# Substitutions in a minibinder for a fungal cupin domain

Target, a cupin type-2 domain-containing protein from leotiomyceta: MPESTIIEGSSNGGNTTSQPTATFTGNVYVDLIHKDDQAAIANVTFTPCARTHWHTHGQGQFLKVVAGAGWICDKGSQPRRIKTGDVIWAPAGTTHWHGADDGSILTHLVVGLGNTTWHDAVTDEEYGNKQ

Starting minibinder, 89 residues: MTLQEVKEKLKGAKLEVTENISIKIAAIVESNGWLYLEAGVEKDGEKFVSNVAAVRLKDGKFEFKRYEDEALTKEEADAILEAIEKYVA

Modelled complex:
């Protein structure tokens, strides 16, 4: 029988902060909260100008902006500004990037559902379209 | 072989899966007794990064789970898993 798991807020789930480089541009810090084959839950902090590569979540992605401001951009569309308090739902199969503004950090909670496929880096030109 | 020894063996491992597909283990996340394997995948000259497998030690045997990915057919994902199983064995 499956059971619920409680992860204490003060313990960071027993995990250390990581700084992934293969799927992000700039300095990005990931505090993993939970991971299994269905979901990954983390707090992610982007320094100014830092961003994800283009990526697709197989079963969708939830984001809650908890600090700062930044941008999200669906492939084929213009970047849209996101800020503290915003919630973003990306349906299954959405390809997008998200990251910090050039004048701010961005911290968000992420719940990534299913597998994530990471594609090419977001070029400086693509990132510049946020203006 | 222990799960920790599997983790060390898989760190940075490069595997030729098929003539068209190769992988390089990019990160290993340990959670709830599982090692979750994130790999750079090269398929027909295209590169991406994805979770490809998970492995745990249960009742003295290694148990593997395959990941699904929209960039891979089920057959390709199975081939990647089989290559990892063989490499760990």

The site on the target comprised two strand segments, Leu32 to Asp36 and Thr116 to Trp118, and nearby loop residues including Thr23, Asp37 and Asn115. Binder strand 4 paired with the backbone of target Trp118, while strands 2 and 3 lay against target Lys35.

All structures and all effects of substitutions were computed, not measured. Each variant was compared with the parent sequence, meaning the best design up to that point. Substitutions always refer to the binder.

## Binder strands 2 and 4

The first variant was p.Ser31Tyr. The serine had rested against target Lys35 and hydrogen-bonded to its backbone. Predicted binding was stronger, and the variant became the parent sequence. Tyr31 lay across target Asn15 and Leu32 to Lys35, with a hydrogen bond to the Ile33 backbone. The ring probably covered surface that serine was too small to reach.

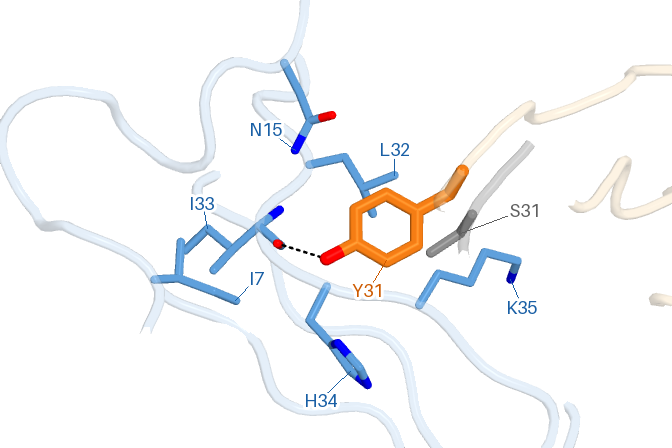
Binder p.Ser31Tyr beside target Asn15 and Leu32 to Lys35, with the old side chain gray, the new one orange and target residues blue. Here and below, any dashes link polar atoms that lie close in one sampled model; the text counts only contacts that most of the models share.

In p.Val49Ile, the original valine had contacted target Thr23 and Trp118 and paired with the Trp118 backbone. The score was essentially unchanged, so valine stayed. Isoleucine kept these interactions and also reached target Ala22, apparently to little benefit.

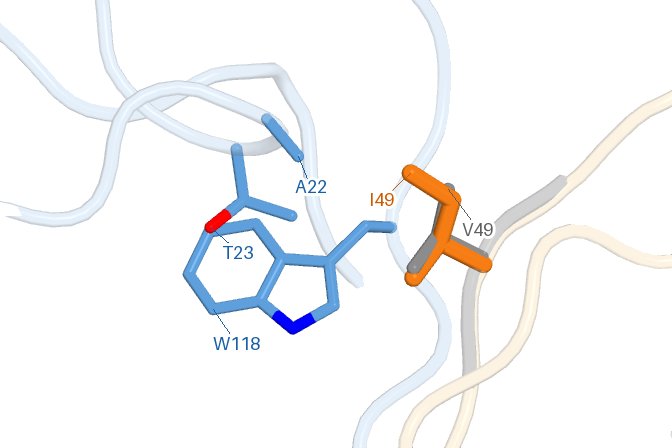
Binder p.Val49Ile with target Ala22, Thr23 and Trp118.

Next came p.Ala27Glu/p.Ser50Thr/p.Asn51Asp. Ala27 had made no persistent contact, Ser50 had only grazed target Asn115 to Thr117, and Asn51 had hydrogen-bonded to target Asn115. The combination was predicted to improve binding and was carried forward.

Glu27 met target Pro20, and Thr50 hydrogen-bonded to target Asn115 and the Thr116 backbone. Asp51 formed a salt bridge with target Lys35 while its backbone still bonded to Asn115. Binder Glu38 gained a hydrogen bond to target Trp118, although binder Val29 and Tyr67 lost contacts. Charge pairing and threonine's preference for strands may both have helped, but the substitutions could not be credited separately.

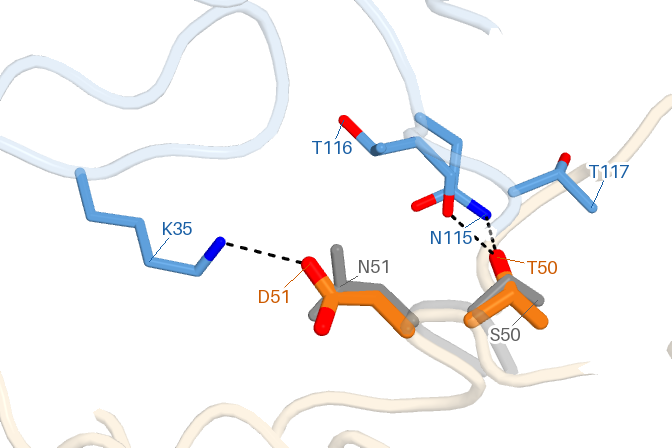
Binder p.Ser50Thr/p.Asn51Asp with target Lys35 and Asn115 to Thr117.

## Binder strand 5 and the adjoining loop

Variant p.Lys65Asp/p.Asp69Arg/p.Glu70His replaced an aspartate that had touched and hydrogen-bonded to target Thr117. Lys65 and Glu70 had merely brushed target Asp37 and Gly58, respectively. It was inferior by the score and was dropped. Asp65 had no stable partner, Arg69 hardly reached target Asn115, and His70 rested on target Gly58. Placing an acid near target Asp37 may have been costly, though any of the three could have contributed.

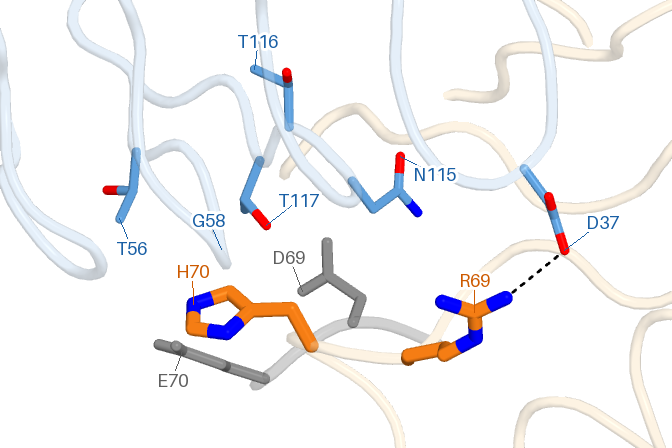
Binder p.Asp69Arg/p.Glu70His with target Asp37, Gly58 and Asn115 to Thr117.

## Around target Lys35 and Trp118

The next variant was p.Tyr31Arg/p.Tyr36Phe/p.Asp51Gln. Tyr31 had covered target Leu32 to Lys35, bonding to His34 and the Ile33 backbone. Tyr36 had contacted target Lys35 and Asp36 and bonded to the Lys35 backbone, while Asp51 had paired with that lysine's charge. Predicted binding was far weaker. Arg31 retained only the Ile33 bond, Phe36 kept its packing without the hydrogen bond, and Gln51 reduced the salt bridge to a hydrogen bond. With so much lost together, no single cause could be assigned from this variant.

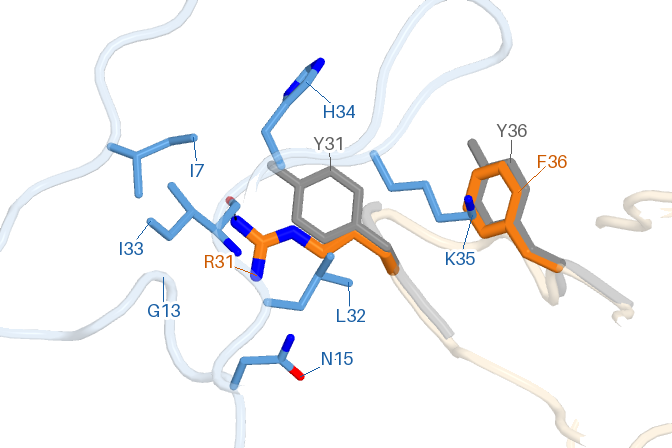
Binder p.Tyr31Arg/p.Tyr36Phe with target Asn15 and Leu32 to Lys35.

With p.Val49Tyr, an aromatic ring replaced the valine that sat against target Thr23 and Trp118. This was computed to be unfavorable. Tyr49 preserved the backbone pairing and added target Ala22, and binder Asp69 gained a bond to target Asn115. However, binder Glu27 lost target Pro20, and binder Glu38 lost its bond to Trp118. The bulky ring may have disturbed the neighboring fit.

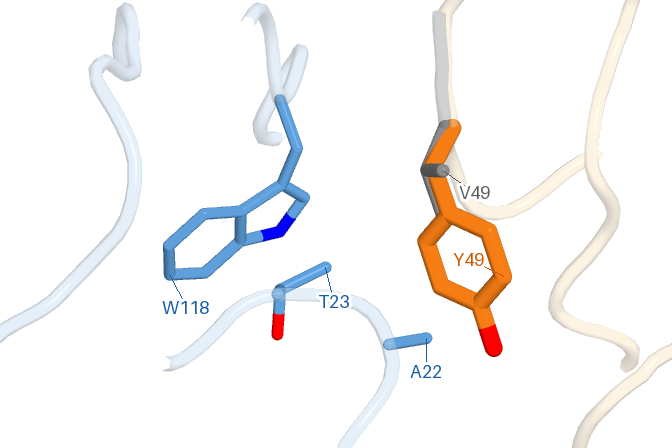
Binder p.Val49Tyr with target Ala22, Thr23 and Trp118.

The loop substitution p.Tyr67Arg removed a tyrosine that had only skimmed target Asp36, Asp37 and Asn115. It was expected to enhance affinity and was adopted into the parent sequence. Arg67 formed a salt bridge with target Asp37. That pairing presumably outweighed both the nearby positive charge of target Lys35 and binder Tyr36's loss of its Asp36 contact and Lys35 backbone bond.

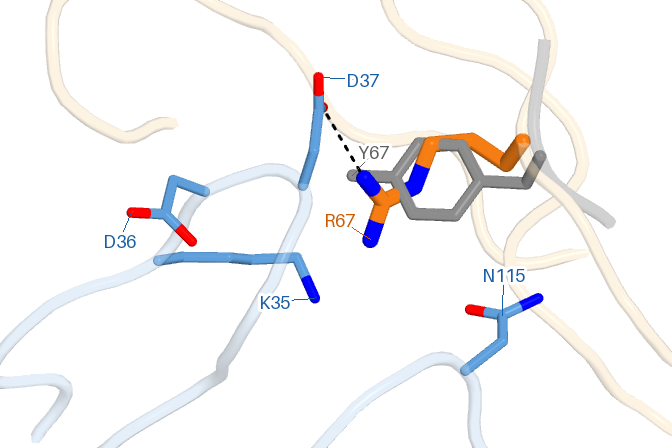
Binder p.Tyr67Arg with target Lys35, Asp36, Asp37 and Asn115.

On this new parent sequence, p.Val49Tyr was repeated, with the valine still against target Thr23 and Trp118. Predicted binding was again weaker. Tyr49 reached target Ala22, but binder Glu27 lost its hold on target Pro20 and the Thr21 backbone, and binder Glu38 lost its Trp118 bond. The recurring pattern suggested that tyrosine was too large here.

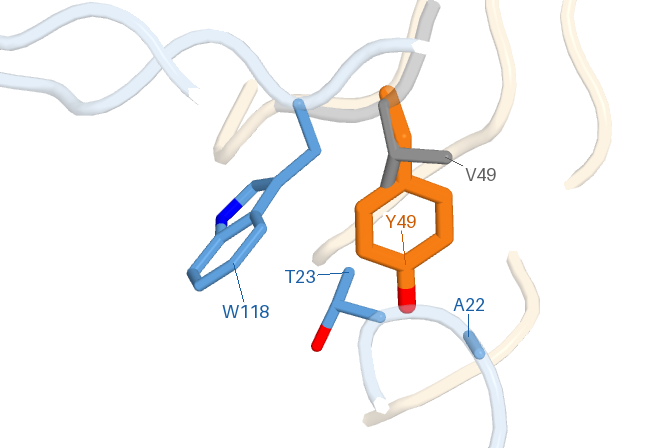
Binder p.Val49Tyr beside target Ala22, Thr23 and Trp118.

## Along target Asn115 to Thr117

Variant p.Phe48Tyr added a hydroxyl to the ring that lay on target Thr117. The score barely moved, and phenylalanine was retained. Tyr48 still covered Thr117, and binder Arg67 gained a bond to the target Asp37 backbone. Binder Asp69 lost Thr117, and binder Glu38 lost its bond to target Trp118. Either ring seemed adequate.

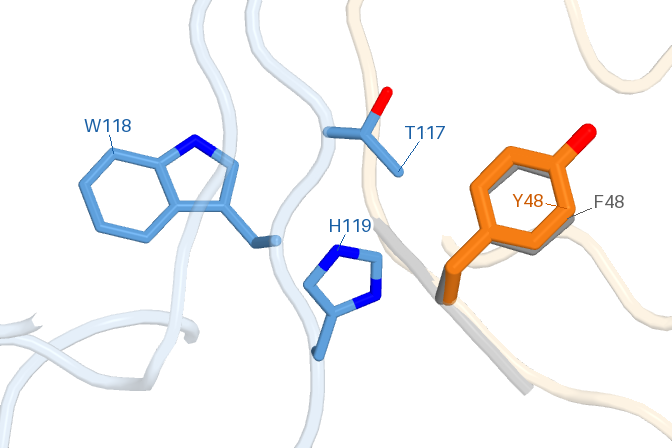
Binder p.Phe48Tyr with target Thr117, Trp118 and His119.

Then p.Asp51Gln was tried alone, replacing the aspartate that bridged to target Lys35 and bonded through its backbone to target Asn115. It was predicted to impair binding. Gln51 kept the backbone bond but offered Lys35 only a neutral hydrogen bond, which suggested that the negative charge mattered.

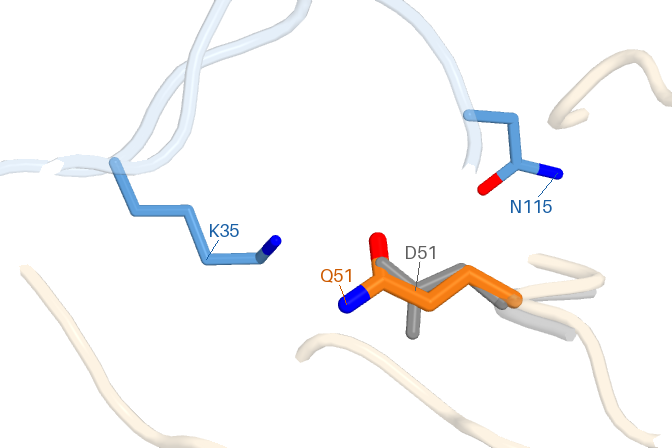
Binder p.Asp51Gln with target Lys35 and Asn115.

In p.Glu68Asp, the shortened loop residue was one whose backbone had hydrogen-bonded to target Asn115. Predicted binding stayed about level, and the parent sequence stood. Asp68 made the same bond, as might be expected of a contact that did not use the side chain.

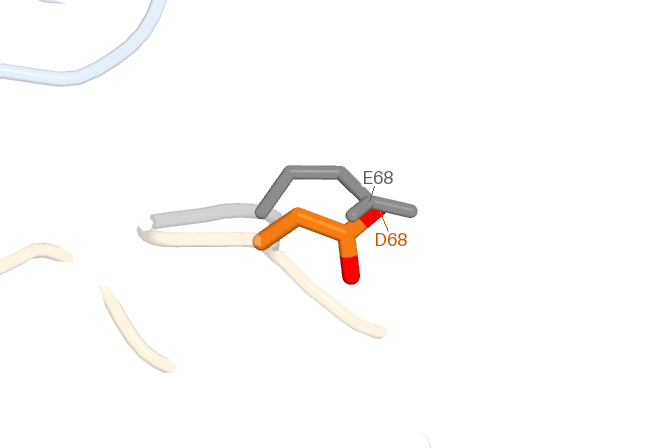
Close-up of binder p.Glu68Asp, with no target residue near enough to be drawn.

Variant p.Phe48Leu put an aliphatic side chain in place of the ring on target Thr117. The result was inferior by the score. Leu48 still touched Thr117, so the contacts did not explain the difference. A flat ring may simply have covered the threonine better.

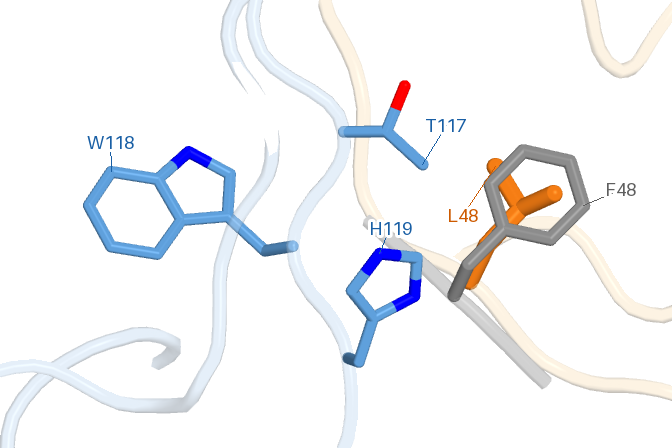
Binder p.Phe48Leu with target Thr117, Trp118 and His119.

## Binder strands 2 to 4 and the loop

The single substitution p.Tyr31Arg removed the ring that spanned target Leu32 to Lys35 and bonded to Ile33 and His34. It was expected to reduce affinity greatly. Arg31 kept the Ile33 backbone bond and touched Lys35, but lost the remaining packing and the His34 bond. Binder Glu27 also lost its bond to target Thr21, while binder Tyr36 regained target Asp36. A flexible, positive side chain beside a lysine was probably a poor replacement for the ring, and could account for much of the earlier triple variant's large decline.

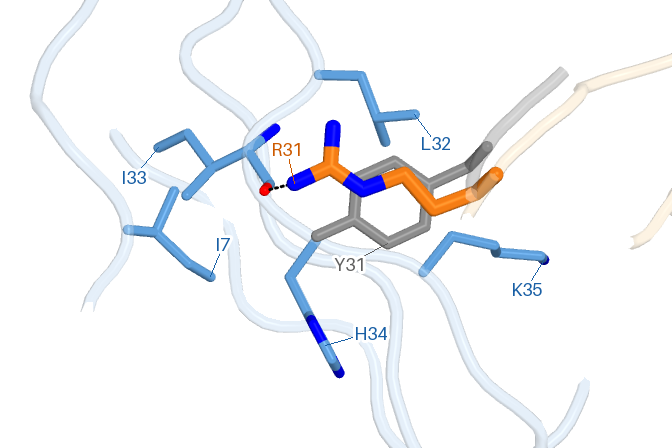
Binder p.Tyr31Arg with target Ile7 and Leu32 to Lys35.

In p.Tyr36Phe/p.Val49Tyr/p.Glu70Ile, the old residues had touched target Lys35, target Thr23 and Trp118, and, faintly, target Gly58, in that order. The set was computed to be unfavorable. Phe36 added target Asp36, Tyr49 added target Ala22, and Ile70 met target Thr56. Binder Glu27 and Glu38 lost their bonds to target Thr21 and Trp118. Tyr49 was the likeliest cause, given its results alone.

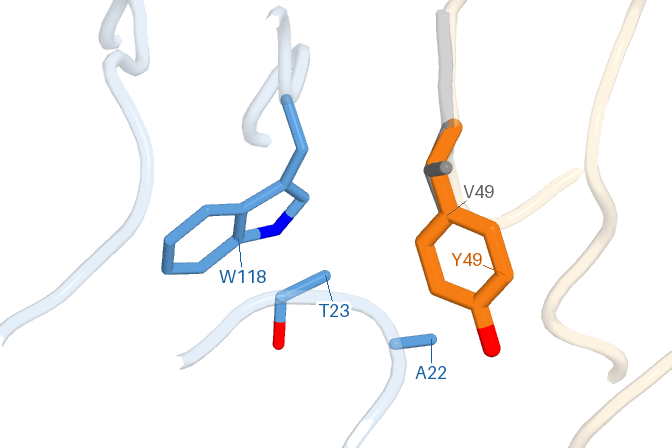
Binder p.Val49Tyr with target Ala22, Thr23 and Trp118.

With p.Phe48Gln, a polar amide replaced the ring over target Thr117. Predicted binding was weaker. Gln48 maintained that contact and binder Val29 gained one with target Lys35, but binder Asp69 no longer packed against Thr117. Since leucine had also fallen short and tyrosine had not, aromatic shape seemed to count more than hydrophobicity alone.

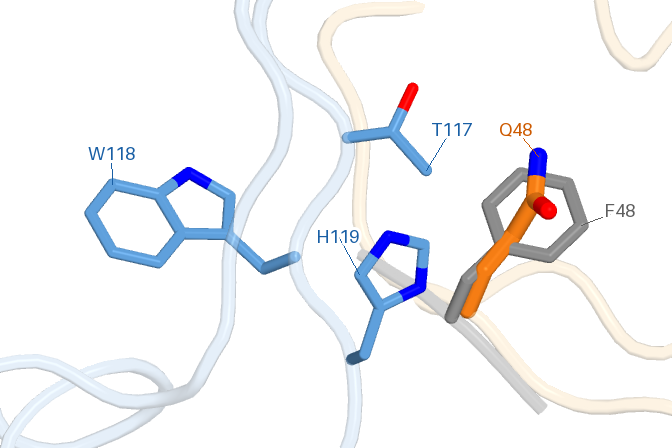
Binder p.Phe48Gln with target Thr117, Trp118 and His119.

Variant p.Tyr36Phe/p.Asp69Ala/p.Glu70Ile altered residues that had respectively contacted target Lys35, hydrogen-bonded to target Thr117 and grazed target Gly58. It scored about the same as the parent sequence and was not adopted. Phe36 touched target Lys35 and Asp36, Ile70 rested on Gly58, and Ala69 left Thr117, only brushing target Asn115. The Asp69 hydrogen bond therefore appeared dispensable, unless the other changes compensated for it.

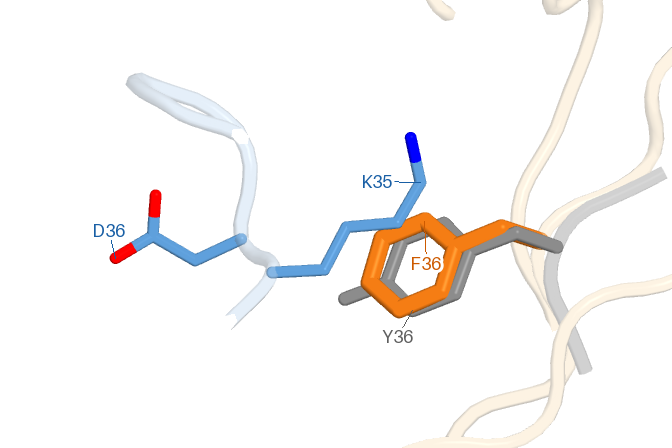
Binder p.Tyr36Phe with target Lys35 and Asp36.

## What the target favored

The best design carried p.Ala27Glu/p.Ser31Tyr/p.Ser50Thr/p.Asn51Asp/p.Tyr67Arg. It was far superior to the starting design by the score, and its interface was predicted with confidence.

Final sequence: MTLQEVKEKLKGAKLEVTENISIKIAEIVEYNGWLYLEAGVEKDGEKFVTDVAAVRLKDGKFEFKRREDEALTKEEADAILEAIEKYVA

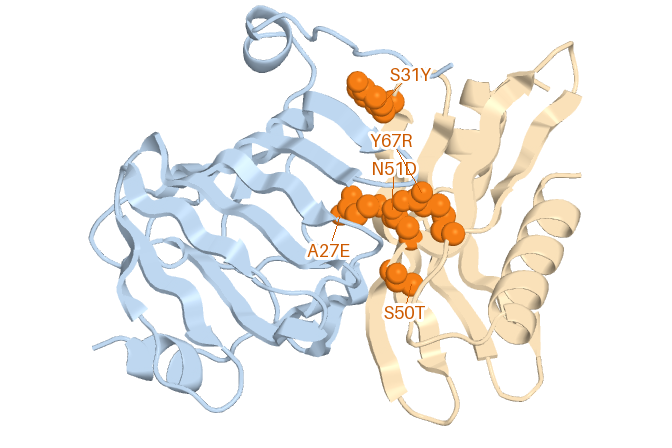
The final complex, with the target pale blue, the binder pale orange and side chains that differ from the start as orange spheres.

The predictions favored tyrosine at binder position 31, covering target Leu32 to Lys35, and an aromatic ring at 48, over target Thr117. They also favored complementary charges, with aspartate at 51 facing target Lys35 and arginine at 67 facing target Asp37. Position 49, paired with the backbone of target Trp118, suited a compact branched residue, either valine or isoleucine. Binder Glu27 and Thr50 added contacts but were never tested separately. Position 68 accepted either acid, and positions 36, 69 and 70 tolerated one joint change.

The predictions argued against arginine at binder position 31 most strongly, and also against tyrosine at 49, leucine or glutamine at 48, and glutamine at 51.